The target is the regulatory protein RecX from Slackia.

Target sequence: MPVIDEELLAKLSAVQLEPVVREASEGEEKAFAKIQRLISVRERCESELRARLLRDGFASEDAESALRRAVSCGLVDDLRYAGVLIRSRIAQGRGRSGIVAELERVGIDASLVPGWPDEYFPEDAPSEFERALELLRRKPSRSKDVRGAAFRRLIGKGYSQQVAYDAARRYAEEVSGFGSAPRSTYF

Starting minibinder: SRRRERYIIILKRLIRYYERLLETAGPKRRPKLEQQLAKLQAALKAYENGDANHPFFGDDDDDE

Computed backbone of the complex, before any changes:
Amino acid sequence: MPVIDEELLAKLSAVQLEPVVREASEGEEKAFAKIQRLISVRERCESELRARLLRDGFASEDAESALRRAVSCGLVDDLRYAGVLIRSRIAQGRGRSGIVAELERVGIDASLVPGWPDEYFPEDAPSEFERALELLRRKPSRSKDVRGAAFRRLIGKGYSQQVAYDAARRYAEEVSGFGSAPRSTYF
Amino acid sequence: SRRRERYIIILKRLIRYYERLLETAGPKRRPKLEQQLAKLQAALKAYENGDANHPFFGDDDDDE
Repeated sequence: MPVIDEELLAKLSAVQLEPVVREASEGEEKAFAKIQRLISVRERCESELRARLLRDGFASEDAESALRRAVSCGLVDDLRYAGVLIRSRIAQGRGRSGIVAELERVGIDASLVPGWPDEYFPEDAPSEFERALELLRRKPSRSKDVRGAAFRRLIGKGYSQQVAYDAARRYAEEVSGFGSAPRSTYF
Repeated sequence: SRRRERYIIILKRLIRYYERLLETAGPKRRPKLEQQLAKLQAALKAYENGDANHPFFGDDDDDE
């Protein structure tokens, strides 16, 4: 290797010290500022932010570049967002099936969320059935079809079909006032 | 407040990002990155000292 290699290495080291980072467009900078404002209110997922930026007229390239930067900064993190969403939906009394479906709609795989589901539903926590039944008890139905109305409400709250069926049936039995053994068999 | 606490979290994340960029920044980009970092650090200090109305998040939002 000739002596020129040392000089070339010095020049290459100087060039390698210069970061290969493209200047952001004005559109990307405005999109990134918009992301900062939106997340200053609450956590938001990438799909929500992308949709909002496109709706507001940002070019797709600028929106994607701004989102990539926001993810690199840790300002946007879909797994962190998922944890916030899950805790909020549990507090609202929503079912596990609906929570998973909601995450999927925004492009988040629930199986990748740290601690899902076990850390959110410890052994001493109410079951899905118990949570569904408590939701019904808190807001009594005025419908003539108590069981049907309860079932539809629980489906709308994201409970599985089996849980909704079982809890609605139990709730309808409670509302009808049956509390003891069947009526006498004497005719 | 919860809002001021959230602003502080966001600013700390931005500061770490710019500090990381400066670790590899060349002489052309370094002054601009240092200017941005100083702006973020000033806003962070203001919010940590209780200036909940510092314009970093507010006035920037009103410009658009």

All structures and binding outcomes here come from computation, and none has been measured.

The first candidate, D63L, is predicted to strengthen binding. D63, in the binder's C-terminal tail, has no lasting contact with RecX. Leucine there packs against the target's R37, L38 and V41, and its backbone hydrogen bonds to the target's R44. Covering this largely nonpolar patch is the likely benefit. Nearby, the binder's D60 gains a salt bridge to the target's K34 and its D62 a backbone hydrogen bond to the target's R52, although a salt bridge from binder K32 to target E23 is lost. This becomes the running best.

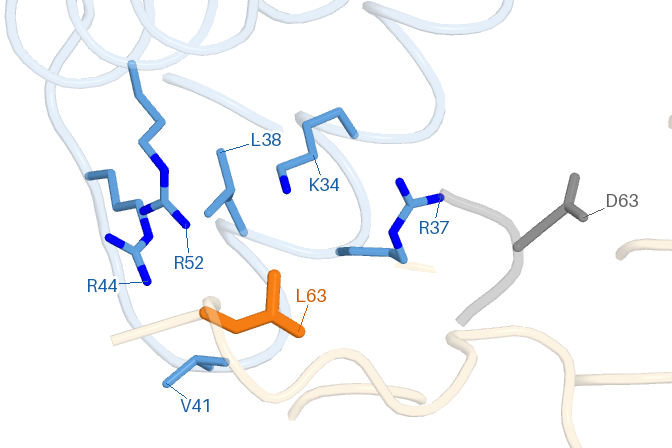
D63L near the target's K34, R37, L38, V41, R44 and R52, with the old side chain in gray, the new one in orange and target residues in blue. These views use one predicted model apiece and draw its polar contacts as dashes; the text follows the consensus of the predictions, so the two can differ.

R3N/R6N/R13E, all in the binder's first helix, is expected to hurt badly, and no reliable bound arrangement emerges. R3 has no regular partner, but R6 hydrogen bonds to the backbone of the target's I39 and R42 and forms a salt bridge with its E43. R13 lies against the target's L75 and hydrogen bonds to the backbone of its G74. Asparagine lacks the reach and charge of R6, which makes that mutation a plausible culprit, but the three are not separated.

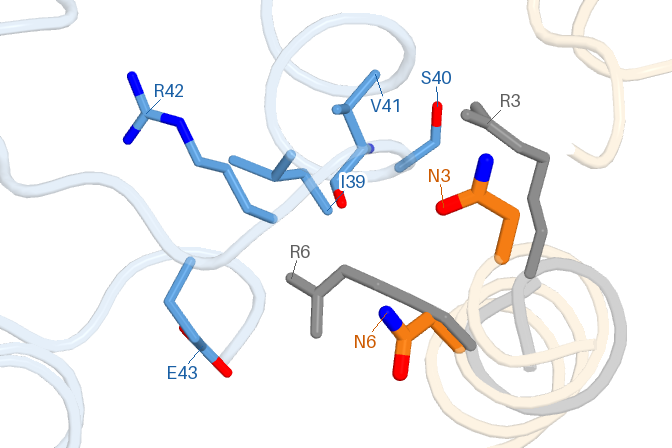
R6N and R3N with the target's I39, S40, V41, R42 and E43.

F56R/L63E is predicted to be very damaging. In the tail, F56 only grazes the target's Q36, and arginine finds no stable partner. Glutamate at 63 keeps the contact with the target's V41 but gives up R37, L38 and the bond to R44. That fits a site that prefers a hydrophobic side chain despite the surrounding arginines, though F56R may share the blame.

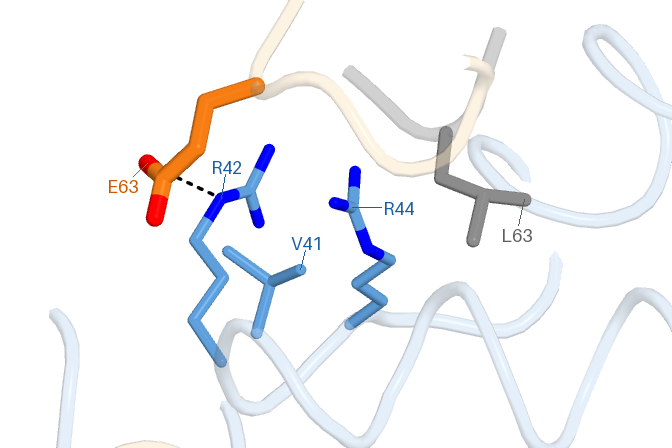
L63E beside the target's V41, R42 and R44.

With I10V, binding is predicted to weaken. I10, on the first helix, rests against the target's I39, S40 and L75, while valine reaches only I39. The binder's Y17 also loses touch with the target's R69. Valine is just one carbon smaller, so this spot appears to need the full length of isoleucine.

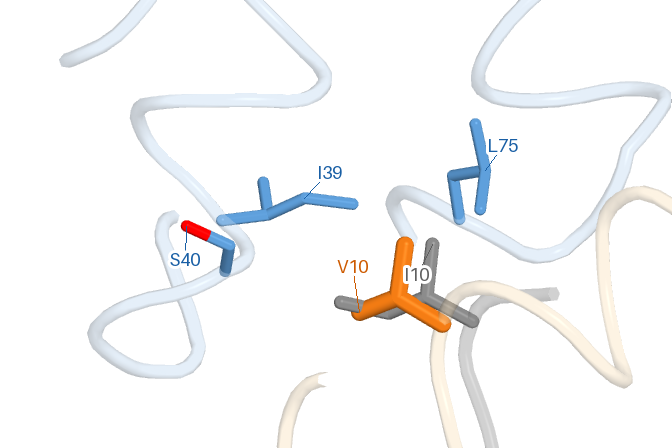
I10V with the target's I39, S40 and L75.

A42T/F56Y/E64R is expected to help. Position 42, in the binder's second helix, stays off the interface with either residue. Tyrosine at 56 turns a glancing contact with the target's Q36 into packing and a hydrogen bond, as suits an aromatic ring with a hydroxyl next to an amide. At 64, the backbone hydrogen bond moves from the target's R44 to its R52 in this model. Y56 offers the most visible explanation, but it is not tested alone. All three mutations enter the running best.

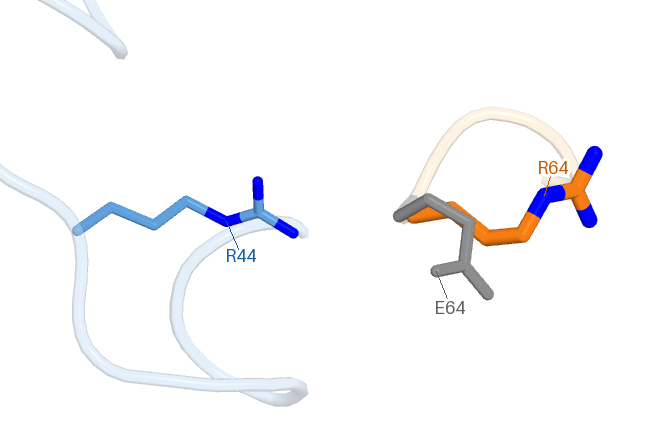
E64R next to the target's R44.

The next candidate, G58K/D59G, is predicted to be advantageous. Neither tail position had a consistent contact, and both new residues merely brush the target's R37. An unfavorable approach between the binder's D62 and the target's D56 disappears. The direct contacts explain little. Moving the glycine and reducing the negative charge may let the tail settle more comfortably. Both mutations are carried forward.

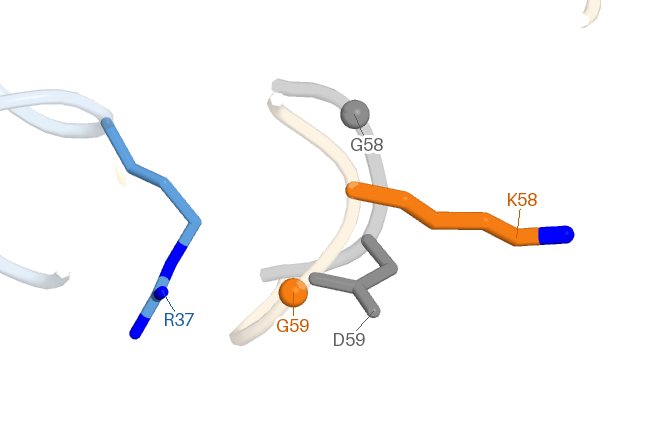
D59G and G58K near the target's R37.

F57T/D62W is expected to be a much weaker binder. In the tail, F57 packs on the target's Q36 and S40, and D62 makes a backbone hydrogen bond with its R52. Neither replacement holds a contact. The binder shifts, and its L63 comes away from the target's R37, L38 and V41, so the disruption extends beyond the mutated positions.

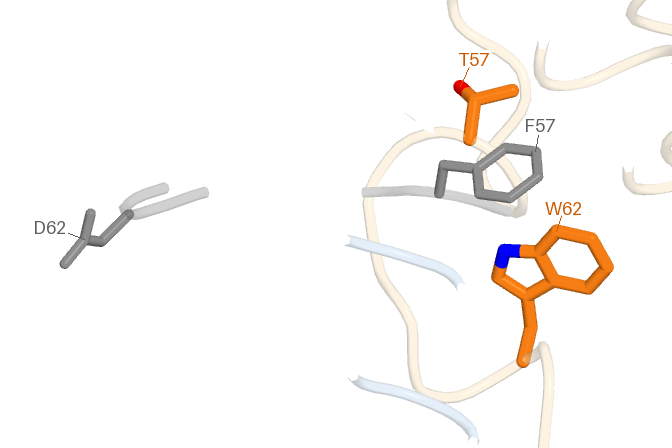
F57T and D62W, with no target residue near enough to be drawn.

F57Q on its own is predicted to weaken binding sharply. Glutamine fails to keep the ring's packing against the target's Q36 and S40, and the binder again moves. New salt bridges, from binder R13 to target E43 and from binder D62 to target K34, do not make up for it. Although Q36 and S40 are polar, they seem to serve here as a surface for a broad hydrophobic side chain, which may hold the tail in place.

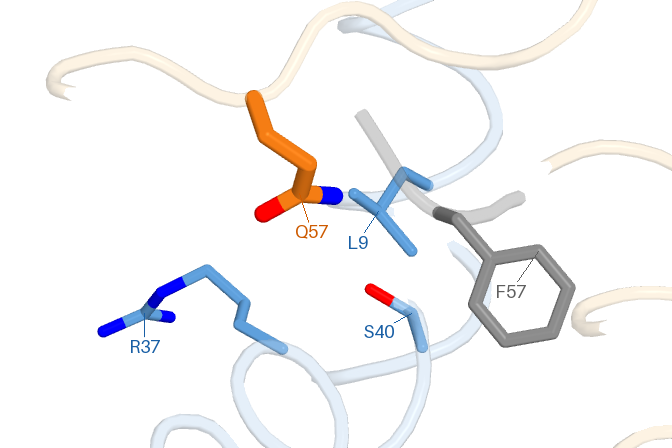
F57Q with the target's L9, R37 and S40.

Y18R/F57M is predicted to be severely harmful, and the complex can no longer be modelled with confidence. Y18, on the first helix, had only light contact with the target's F32 and R69. Arginine would put a positive charge near R69, while methionine at 57 is hydrophobic but lacks the flat ring that lay on Q36 and S40. Either mutation could be responsible.

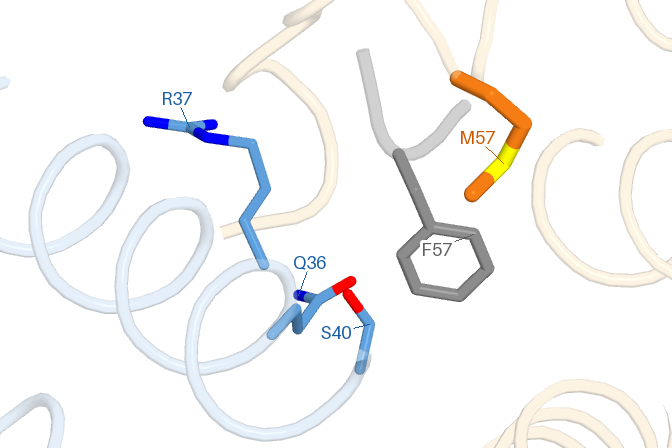
F57M with the target's Q36, R37 and S40.

Y17L is predicted to be tolerated, with no clear gain, so the running best keeps tyrosine. This first-helix residue packs on the target's R69, S72 and C73. Leucine retains R69 and C73 and trades S72 for F32. Nonpolar bulk seems sufficient here, without the ring or its hydroxyl.

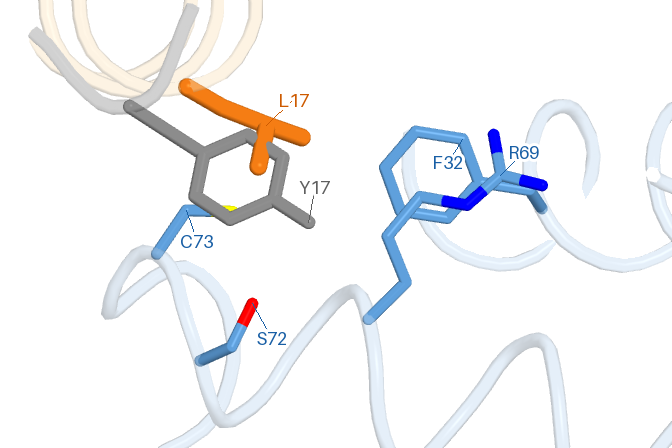
Y17L among the target's F32, R69, S72 and C73.

For Y56W/F57L/L63F, the prediction is far weaker binding. Tryptophan at 56 loses the hydrogen bond to the target's Q36 and only skims it, and leucine at 57 has no persistent contact. Phenylalanine at 63 still meets the target's R37 and L38, but loses V41 and the bond to R44, and the binder shifts. All three replacements are hydrophobic, which suggests that shape also matters in the tail, though their separate costs are unknown.

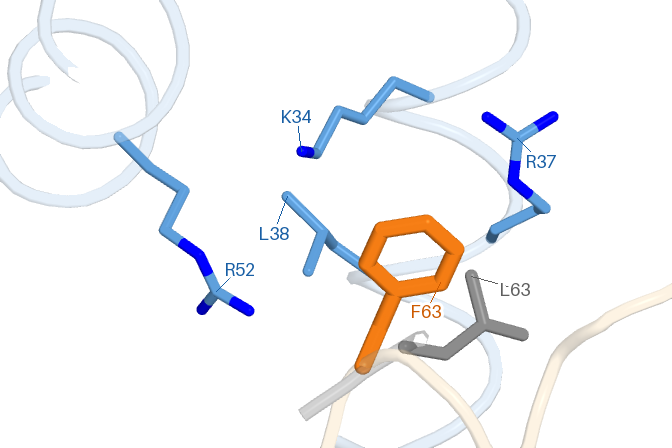
L63F with the target's K34, R37, L38 and R52.

R13F/L63I is predicted to be harmless but no improvement, and is not kept. R13 lies on the target's L75, close to the like charge of its R80. Phenylalanine removes that repulsion and spreads over the target's I4, L8, L9, L12, G74 and L75. Isoleucine at 63 covers the same R37, L38 and V41 as leucine, without the backbone bond to R44. The wider contact at 13 brings no net benefit, and the two mutations might offset each other.

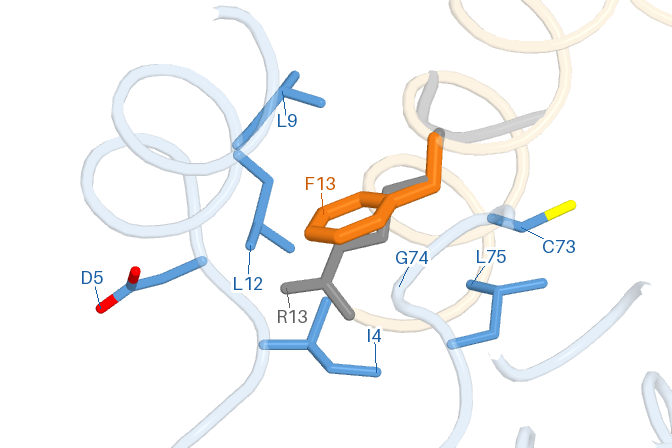
R13F with the target's I4, D5, L9, L12, C73, G74 and L75.

R13L/L14H/D62V is expected to hurt considerably. Leucine at 13 touches the target's L9 and L75. L14, on the first helix, sits among the target's F32, Q36, C73 and L75, whereas histidine keeps F32 and hydrogen bonds to Q36 but loses the rest. Valine at 62 drops the bond to the target's R52, and as the binder shifts, its L63 leaves the target's R37 and L38. A polar ring in the mostly nonpolar site at 14 is one plausible cause among several.

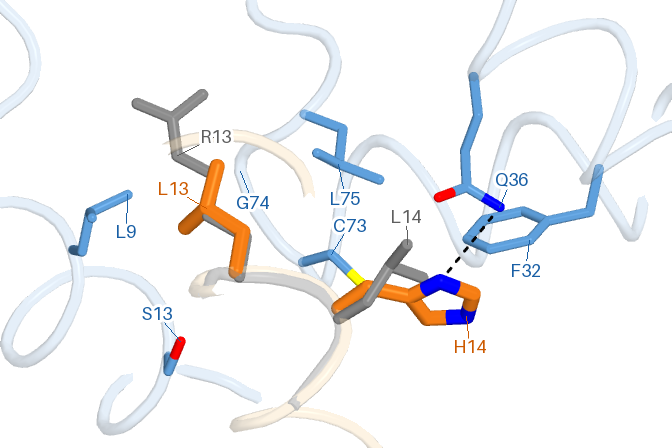
R13L and L14H with the target's L9, S13, F32, Q36, C73, G74 and L75.

L14A alone is predicted to be highly damaging, leaving no dependable model of the complex. A methyl group cannot span the space between the target's F32, Q36, C73 and L75 as leucine does. The size of the effect suggests that filling this pocket is central to the interface.

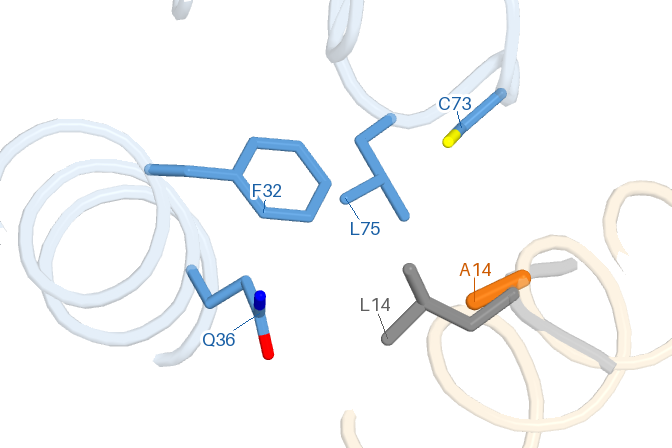
L14A with the target's F32, Q36, C73 and L75.

R13A/F57L is expected to be a far weaker binder. Alanine still touches the target's L75 and removes the charge near its R80. Leucine at 57 does make contact this time, with the target's Q36 and R37 in place of Q36 and S40. These modest changes do not fully explain the drop. Every candidate that replaces F57 fares badly, which points to the missing ring, but the smaller side chain at 13 may contribute.

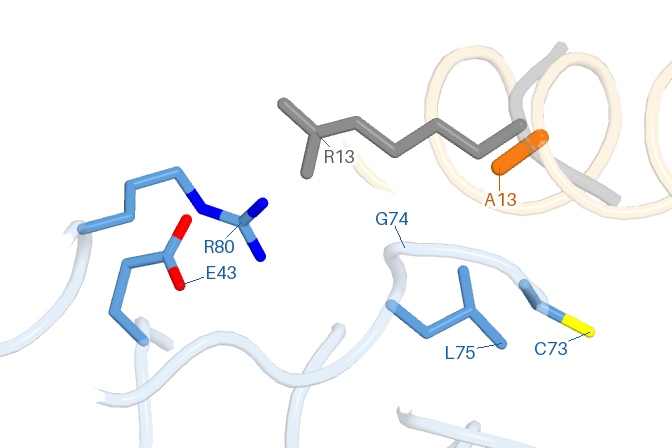
R13A with the target's E43, C73, G74, L75 and R80.

L14I is predicted to leave binding about the same, and leucine stays. Isoleucine reaches the same target residues, F32, Q36, C73 and L75, although the binder's F57 loses its contact with the target's S40. Taken with the alanine result, this suggests that the pocket needs hydrophobic volume and is forgiving about branching.

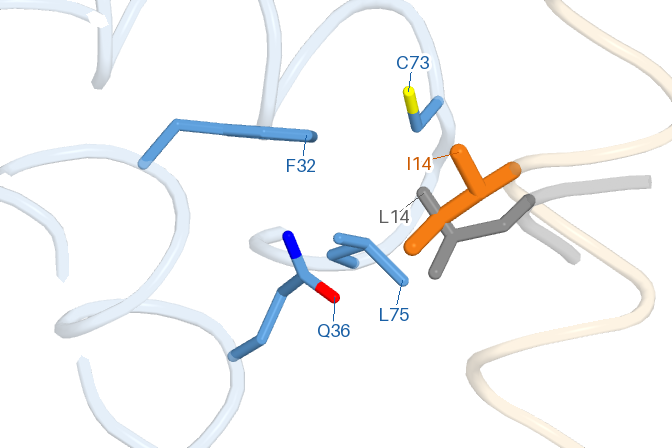
L14I with the target's F32, Q36, C73 and L75.

R6L/Y17Q is predicted to be very harmful, with no trustworthy placement of the binder. Leucine cannot supply R6's salt bridge to the target's E43 or its hydrogen bonds to the backbone of I39 and R42. Glutamine at 17 offers a polar amide where tyrosine and leucine both packed against the target's R69 and C73. Both losses are chemically plausible causes, and neither is isolated.

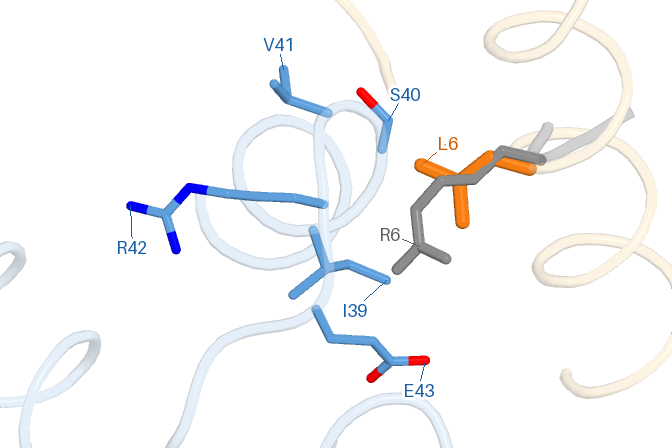
R6L with the target's I39, S40, V41, R42 and E43.

R64D is expected to make no real difference and is not adopted. In the running best, the binder's terminal arginine makes a backbone hydrogen bond to the target's R44, while aspartate forms a salt bridge with its R52 instead. Since reversing the charge matters so little, the end of the chain probably adapts to whichever partner is available.

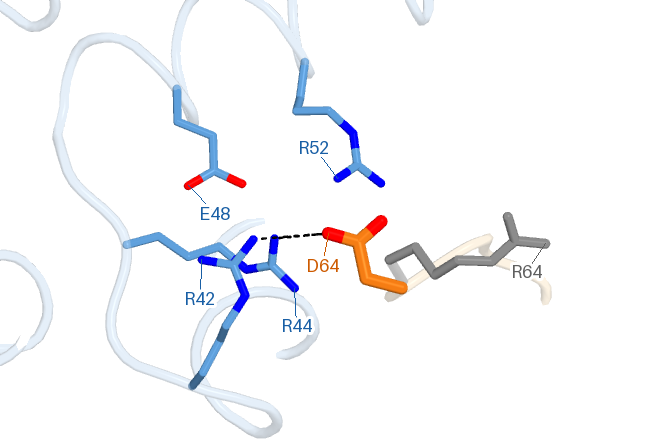
R64D with the target's R42, R44, E48 and R52.

The best design overall is the one reached with G58K/D59G. It carries A42T/F56Y/G58K/D59G/L63/R64 in place of the starting residues, the last two coming from D63L and E64R. It has a confidently modelled interface and is predicted to bind far more strongly than the starting minibinder.

Final sequence: SRRRERYIIILKRLIRYYERLLETAGPKRRPKLEQQLAKLQTALKAYENGDANHPYFKGDDDLR

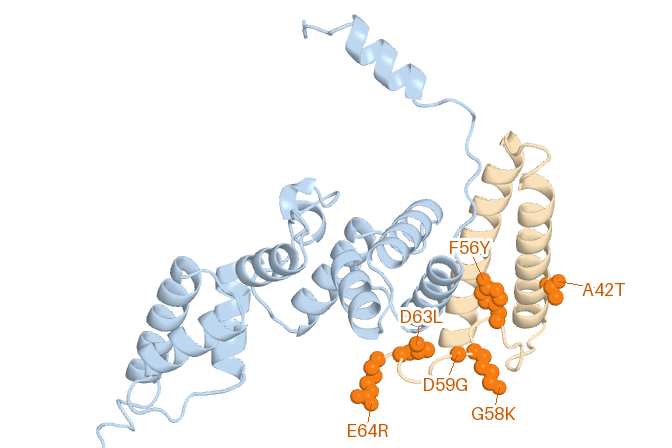
The final complex, with RecX in pale blue, the binder in pale orange and side chains that differ from the start as orange spheres.

The predictions favor a binder that grips RecX with both its first helix and its tail. On the helix, they favor leucine or isoleucine at 14 for the target's F32, Q36, C73 and L75, isoleucine over valine at 10, and tyrosine or leucine at 17. Arginine at 6 looks worth keeping for the target's E43 and nearby backbone, though it was only changed alongside other residues.

In the tail, they favor phenylalanine at 57 against the target's Q36 and S40, and a branched aliphatic residue at 63 over its R37, L38 and V41. Tyrosine at 56, lysine at 58 and glycine at 59 have support as parts of combinations, and position 64 accepts either charge. The mutations to avoid are those that shrink 10 or 14, replace F57, or put an acid at 63. Replacing R6 or D62 also looks risky, and an added salt bridge is not predicted to make up for lost packing.